Client: An exposed phenylalanine sits near the end of a helix in my target, RNA 2',3'-cyclic phosphodiesterase from Paracoccaceae. My starting design is a 73-residue minibinder.

Target: MIRAFVAIPLPESVRSRLSVTQFLLPIARPVAPENFHLTLAFLGDQYEDRLEDLHHALERLRAPPFALEIGALGVFRGDRPRSVHATVRPEPALNHLQARIARAIDETGLRRDTRRFTPHVTLGRFGPEEGNAPALAKAMGEIGALSIPPFEVTEFALMRSLLRPDGAVHDALARYALRG

Starting binder: MRRRRRRLRRWSDEEVEEFIRRLRERGYEVSPKIARLALKRLSEIDPDRTTEEAAAWILDFLEKNGGDLFRRR

Co-folded model of the target and the binder:
């Protein structure tokens, strides 16, 4: 079985700027900057032949490229894993792409996370007590909005997550160009 | 019940002002609030750094990453 997800990879310039922001935050478990991404769908553990079916469906998906902009810092504390993240400014093309990917997943018979799509880039994770720490809230407030230039989304990927002793390693099983 | 305690480096206002001045000399502008955040994170790595050493570290880091929060002038 493969732990899989579908994501938009970030350009190196965006990852580098997010790493400066991450450095300033008191995060217990920072995400390695090379793993920064925008998740479109989480699939969990899947058999390889099921992922091959999804791969063929995603290969046929056609959508034009679009621009995204990172917005501000946020936290998840409720029904999602506890994390600090960068938000994404609203973009209808992103929601359309995600909806089409979700449909492809459903039509191939794979299970996925069906929670409301809330686009974000996770910078780090924290335990129950750390998310309410005054230092995290203060740092987020002092940083404020992020001034990261917009970037063009020209592809998305079917990703594999491998647990290693020193953290997760992500690699692309397949990449899909957006064509317009 | 006793736990190990890390040394906690405290940065005086004068040290923060010197850090900001050193960054400005190299073309970076930073607010006192962001400077204090940077110095706090650096002291978690190595609490024995001088202000000069902290400034050098941040300047090398920014050269690699182009930090928007440390504006180039």

Consultant: Every structure and outcome here is computed rather than measured, by comparing predicted interfaces. Each mutant changes the binder, building on the best design so far, and is judged against it.

Client: Binder Asp68, in a loop, forms a salt bridge with target Arg17. What does D68Q do?

Consultant: The model finds it about as likely to bind, so the starting design stays. Gln68 makes no lasting target contact, which suggests that this salt bridge contributes little.

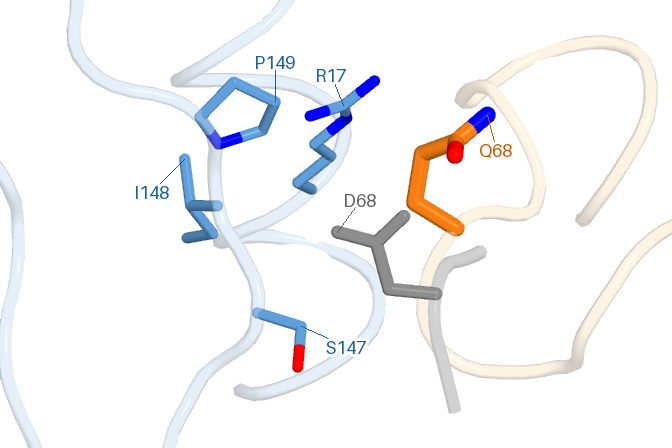
D68Q near target Arg17, Ser147, Ile148 and Pro149, with the old side chain gray, the new one orange and the target's residues blue. Only one of the repeated predictions is pictured each time, with dashes for its possible hydrogen bonds; the discussion ignores those that don't recur across predictions.

Client: And T51V+W57F+D68E? In the binder's third helix, Thr51 has no steady target partner and Trp57 rests on target Phe23. Asp68 pairs with target Arg17.

Consultant: This mutant is far less likely to bind, by the model, and has no reliable placement. The smaller ring at 57 may cover Phe23 poorly, but the three changes cannot be separated.

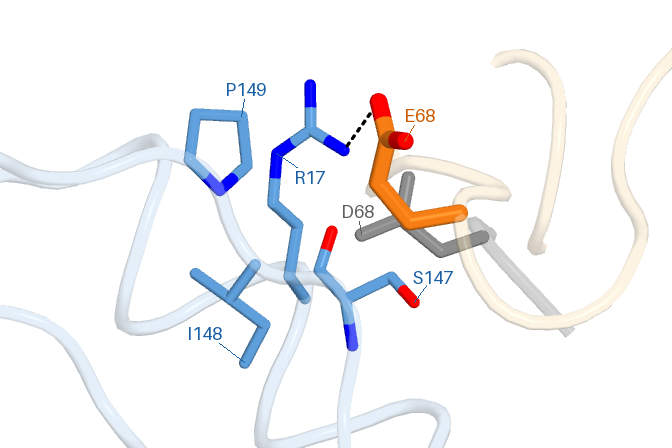
D68E beside target Arg17, Ser147, Ile148 and Pro149.

Client: What about K33A+N65S? Lys33, in the second helix, grazes target Glu142, while Asn65, in the third, brushes target Ser16, Arg17 and Ser19.

Consultant: By the model it is more likely to bind, and it becomes the best design so far. Ala33 settles against Glu142, and Ser65 makes a backbone hydrogen bond with Ser16. Shorter side chains may let the helices approach more closely, though either change could be responsible.

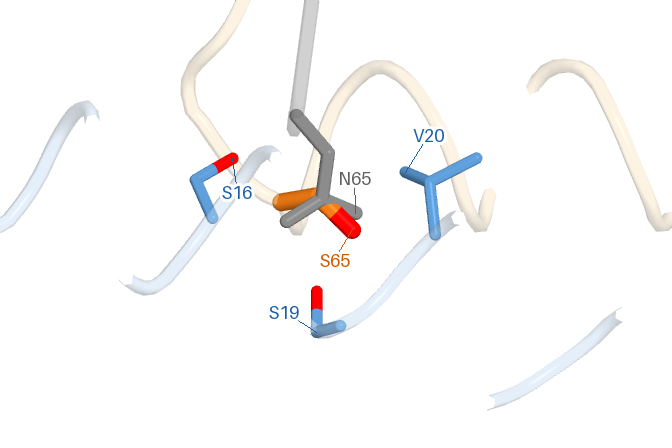
N65S with target Ser16, Ser19 and Val20.

Client: In the binder's loop, Gly66 skims target Ser16 and Leu69 leans on target Val20. How does G66E+L69E fare?

Consultant: Binding is less likely in the prediction. Glu66 still only skims Ser16, Glu69 has no stable contact, and binder Asp68 loses its salt bridge, although binder Leu37 gains contact with target Leu24. Two more negative charges, or the loss of glycine's flexibility, may unsettle the loop.

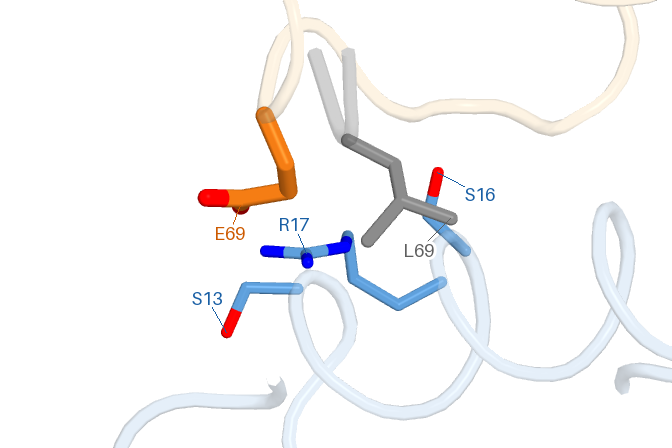
L69E near target Ser13, Ser16 and Arg17, with the old binder laid onto the new pose.

Client: Take R41D+L69R. Arg41, in the second helix, lies across target Phe23, Leu24 and Pro26, and Leu69 meets target Val20.

Consultant: The model makes this one far less likely to bind and cannot place it with confidence. Aspartate probably lacks the reach to cover that nonpolar patch, but Arg69 may share the blame.

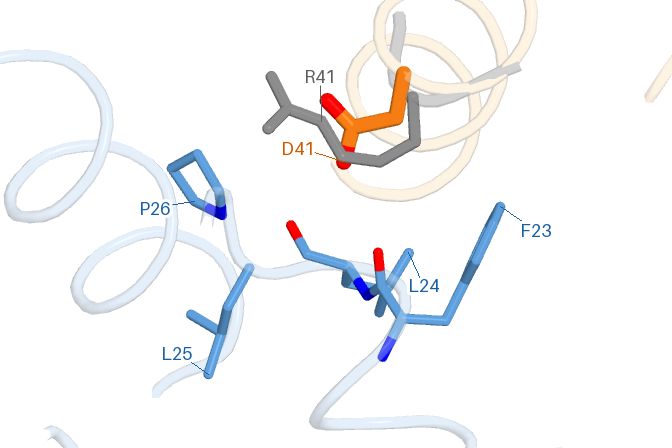
R41D laid onto the earlier design's pose, with target Phe23, Leu24, Leu25 and Pro26.

Client: R41Y+F61W+L69R alters those two positions along with Phe61, whose ring reaches from the third helix to target Val20 and Phe23. What happens?

Consultant: Again binding is predicted to be far less likely, with no dependable arrangement. The bulky new rings might not fit, although both this mutant and the previous one carry Arg69, so the cause stays open.

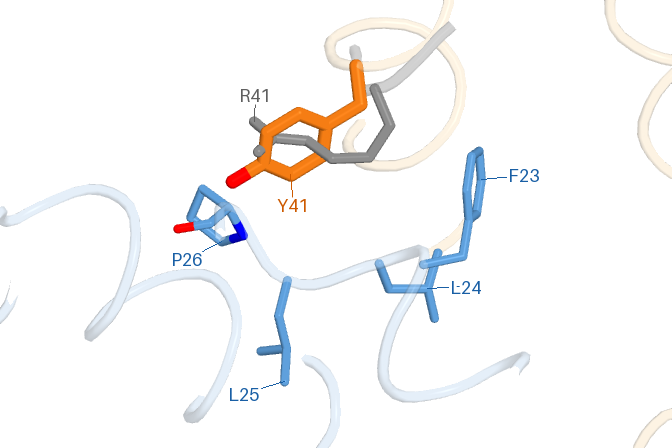
R41Y superimposed on the earlier design's pose, beside target Phe23, Leu24, Leu25 and Pro26.

Client: Ile58, in the third helix, touches target Phe23. What about I58F alone?

Consultant: It is more likely to bind, according to the model, and is carried forward. Phe58 meets the same target residue, plausibly offering a broader surface and favorable packing between aromatic rings. Here the credit belongs to a single change.

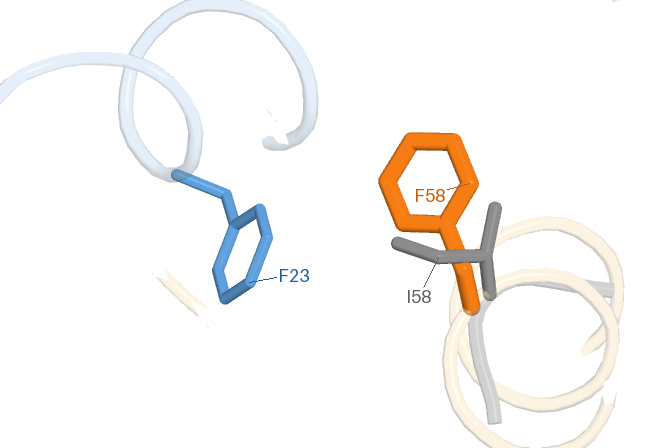
I58F next to target Phe23.

Client: And L42I+S65V+L69E? Leu42, in the second helix, contacts target Phe23, Ser65 has its backbone bond to target Ser16, and Leu69 now lies against target Arg17 and Val20.

Consultant: The model rates this mutant more likely to bind, making it the best design so far. All three positions keep those contacts, while target Leu24 loses a backbone hydrogen bond from binder Arg41 and packing from binder Phe70. The contacts don't explain the gain. L69E also appears in a mutant that fares worse, so its own effect is unclear.

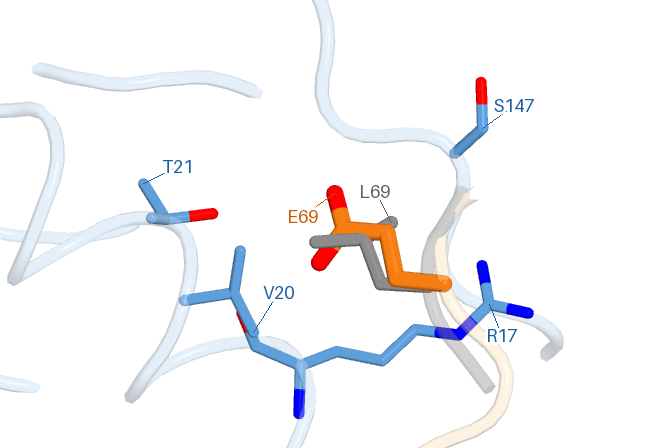
L69E among target Arg17, Val20, Thr21 and Ser147.

Client: What of A38Q+F61Y? Ala38, in the second helix, just reaches target Phe23 and Leu24, and Phe61 spans target Val20 and Phe23.

Consultant: That pair is far less likely to bind, by the model, and no convincing complex emerges. Glutamine may crowd a tight space, or tyrosine's hydroxyl may be buried without a partner.

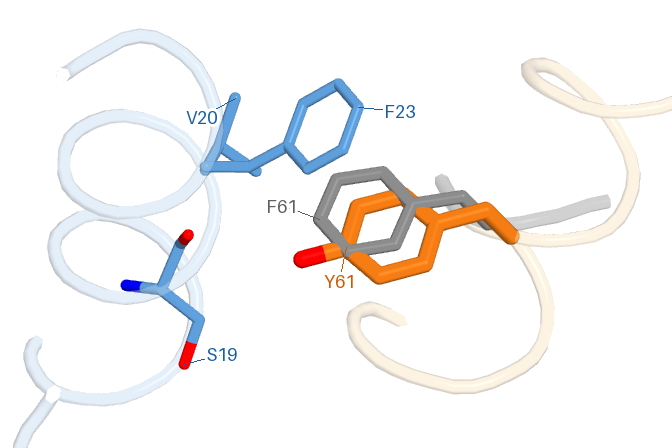
F61Y laid onto the earlier design's pose, with target Ser19, Val20 and Phe23.

Client: Trp57 and Phe61 both touch target Phe23, and Phe61 also covers target Val20. How does W57I+F61L do?

Consultant: Predicted binding becomes far less likely. Ile57 has no steady hold on the target, and Leu61 keeps only Phe23. Binder Phe58 picks up target Leu24 and binder Val65 presses on target Ser16, but the Asp68 salt bridge goes. The smaller side chains probably cannot fill the space the two aromatic ones leave.

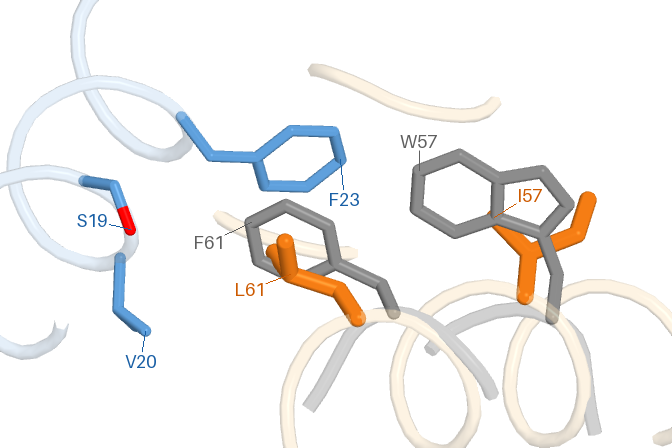
F61L and W57I with target Ser19, Val20 and Phe23.

Client: Consider A33I+F61I. Ala33 now only grazes target Glu142, while Phe61 sits on target Val20 and Phe23.

Consultant: By the model, this is far less likely to bind. Ile33 still barely reaches Glu142, and Ile61 keeps Phe23 but loses Val20. Binder Phe58 gains that contact, and binder Asp68 loses its bridge. I suspect the missing ring at 61, though that change is not isolated.

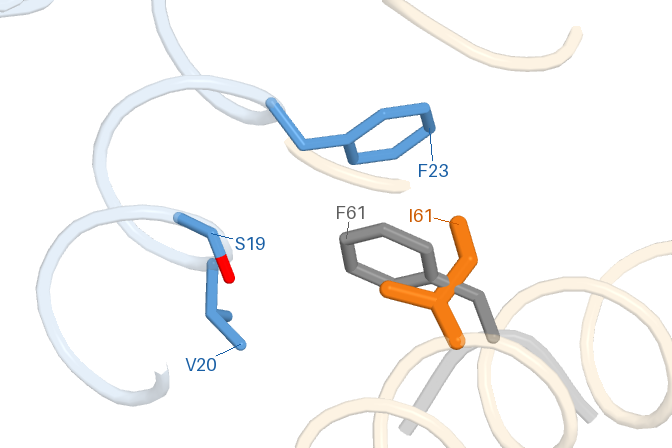
F61I beside target Ser19, Val20 and Phe23.

Client: F61V+V65A replaces that same ring, plus Val65 with its backbone bond to target Ser16. What is the result?

Consultant: The mutant is less likely to bind in the model. Val61 reaches only target Phe23, and Ala65 touches Ser16 without the bond. Elsewhere, binder Glu69 takes over target Arg17 from Asp68, binder Phe70 shifts from target Val20 to Leu24, and binder Ile34 loses Leu24. Poorer coverage of Val20 may be the cost.

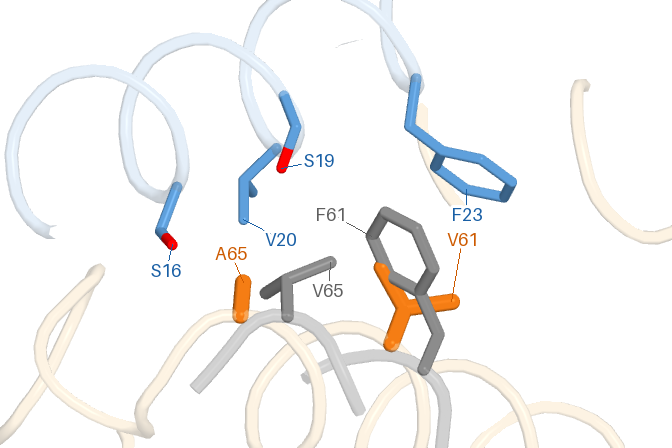
V65A and F61V with target Ser16, Ser19, Val20 and Phe23.

Client: And A38L+F61I+F70W? Ala38 lightly touches target Phe23 and Leu24, Phe61 bridges target Val20 and Phe23, and Phe70 meets Val20 from the loop.

Consultant: The prediction has it far less likely to bind, without a trustworthy pose. Enlarging two side chains while shrinking a third could spoil the fit in several ways.

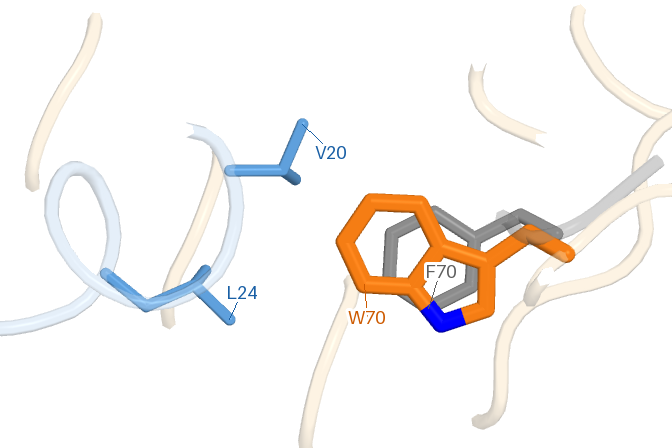
F70W near target Val20 and Leu24.

Client: What about R41M+G67Q+E69Q? Arg41 lies along target Phe23 through Pro26 and hydrogen-bonds to the backbone of Phe23 and Leu25. In the loop, Gly67 brushes target Ser16, and Glu69 rests on target Arg17 and Val20.

Consultant: Binding is far less likely, the model says. Met41 preserves the packing but not the hydrogen bonds. Gln67 now lies against Arg17 and Val20, while Gln69 hardly reaches Arg17. Arginine's ability to bond with backbone carbonyls at the end of the target helix probably matters, though the loop changes may contribute.

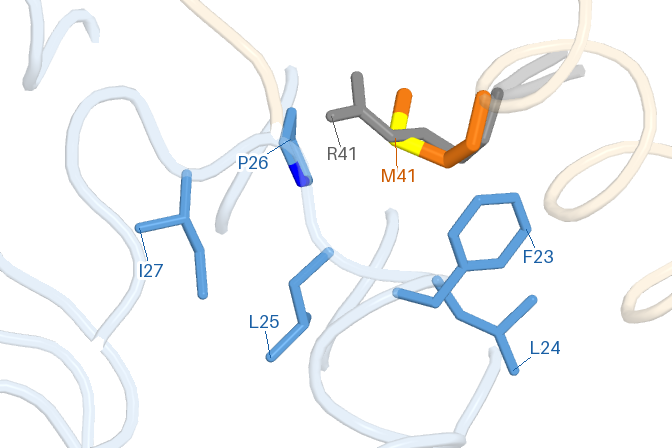
R41M with target Phe23, Leu24, Leu25, Pro26 and Ile27.

Client: Ile45, in the second helix, skims target Phe23, and Phe58 sits against it. How does I45R+F58S fare?

Consultant: It comes out far less likely to bind, by the model. Arg45 contacts Phe23, but Ser58 has no lasting target contact. Binder Leu62 loses target Val20, and the salt bridge to target Arg17 passes from Asp68 to Glu69. Polar side chains seem a poor substitute for nonpolar ones around Phe23.

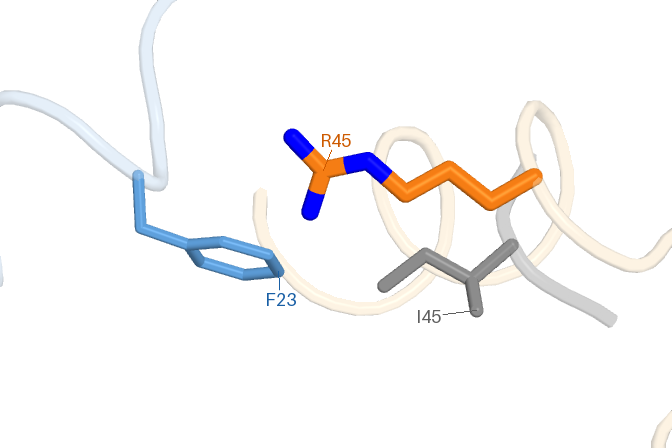
I45R beside target Phe23.

Client: And L37F+E69Q? Leu37, in the second helix, nestles among target Leu24, Ala139, Glu142 and Ile143, while Glu69 touches target Arg17 and Val20.

Consultant: The model judges it far less likely to bind. Phe37 meets target Lys138, Ala139 and Glu142, giving up Leu24 and Ile143, and Gln69 keeps only Val20. The ring may be too large for leucine's niche, but E69Q cannot be cleared.

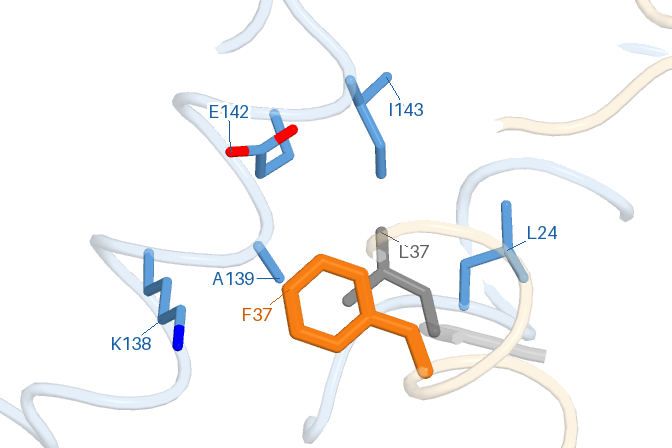
L37F among target Leu24, Lys138, Ala139, Glu142 and Ile143.

Client: Which design is best overall?

Consultant: The one carrying K33A+L42I+I58F+N65V+L69E, which the model finds far more likely to bind than the starting design.

Final binder: MRRRRRRLRRWSDEEVEEFIRRLRERGYEVSPAIARLALKRISEIDPDRTTEEAAAWFLDFLEKVGGDEFRRR

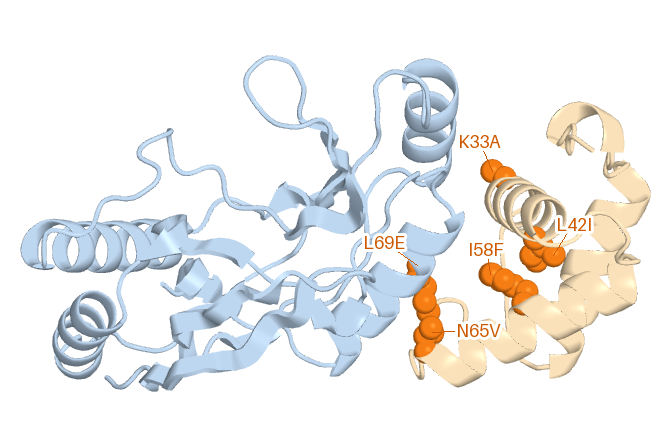
The whole final complex, with the target pale blue, the binder pale orange and side chains that differ from the start as orange spheres.

Client: So what does this target want from a binder?

Consultant: The predictions favor a nonpolar cradle for target Phe23, built from binder Ile42 and aromatic side chains at 57, 58 and 61, with the cleanest evidence for Phe58. Binder Phe61, Leu62 and Phe70 cover target Val20, while the aliphatic Ile34 and Leu37 fit against target Leu24 and Ile143. Binder Arg41 supplies both length for packing and hydrogen bonds to the target backbone. At the edge, binder Val65 keeps a backbone bond to target Ser16, whereas the salt bridge to target Arg17 looks dispensable, at least in the starting design.

The predictions disfavor mutants that replace binder Arg41 or Phe61, shrink Trp57, enlarge Leu37 or Ala38, or put a small polar residue at 58. Those warnings all come from combined changes, so each remains an inference.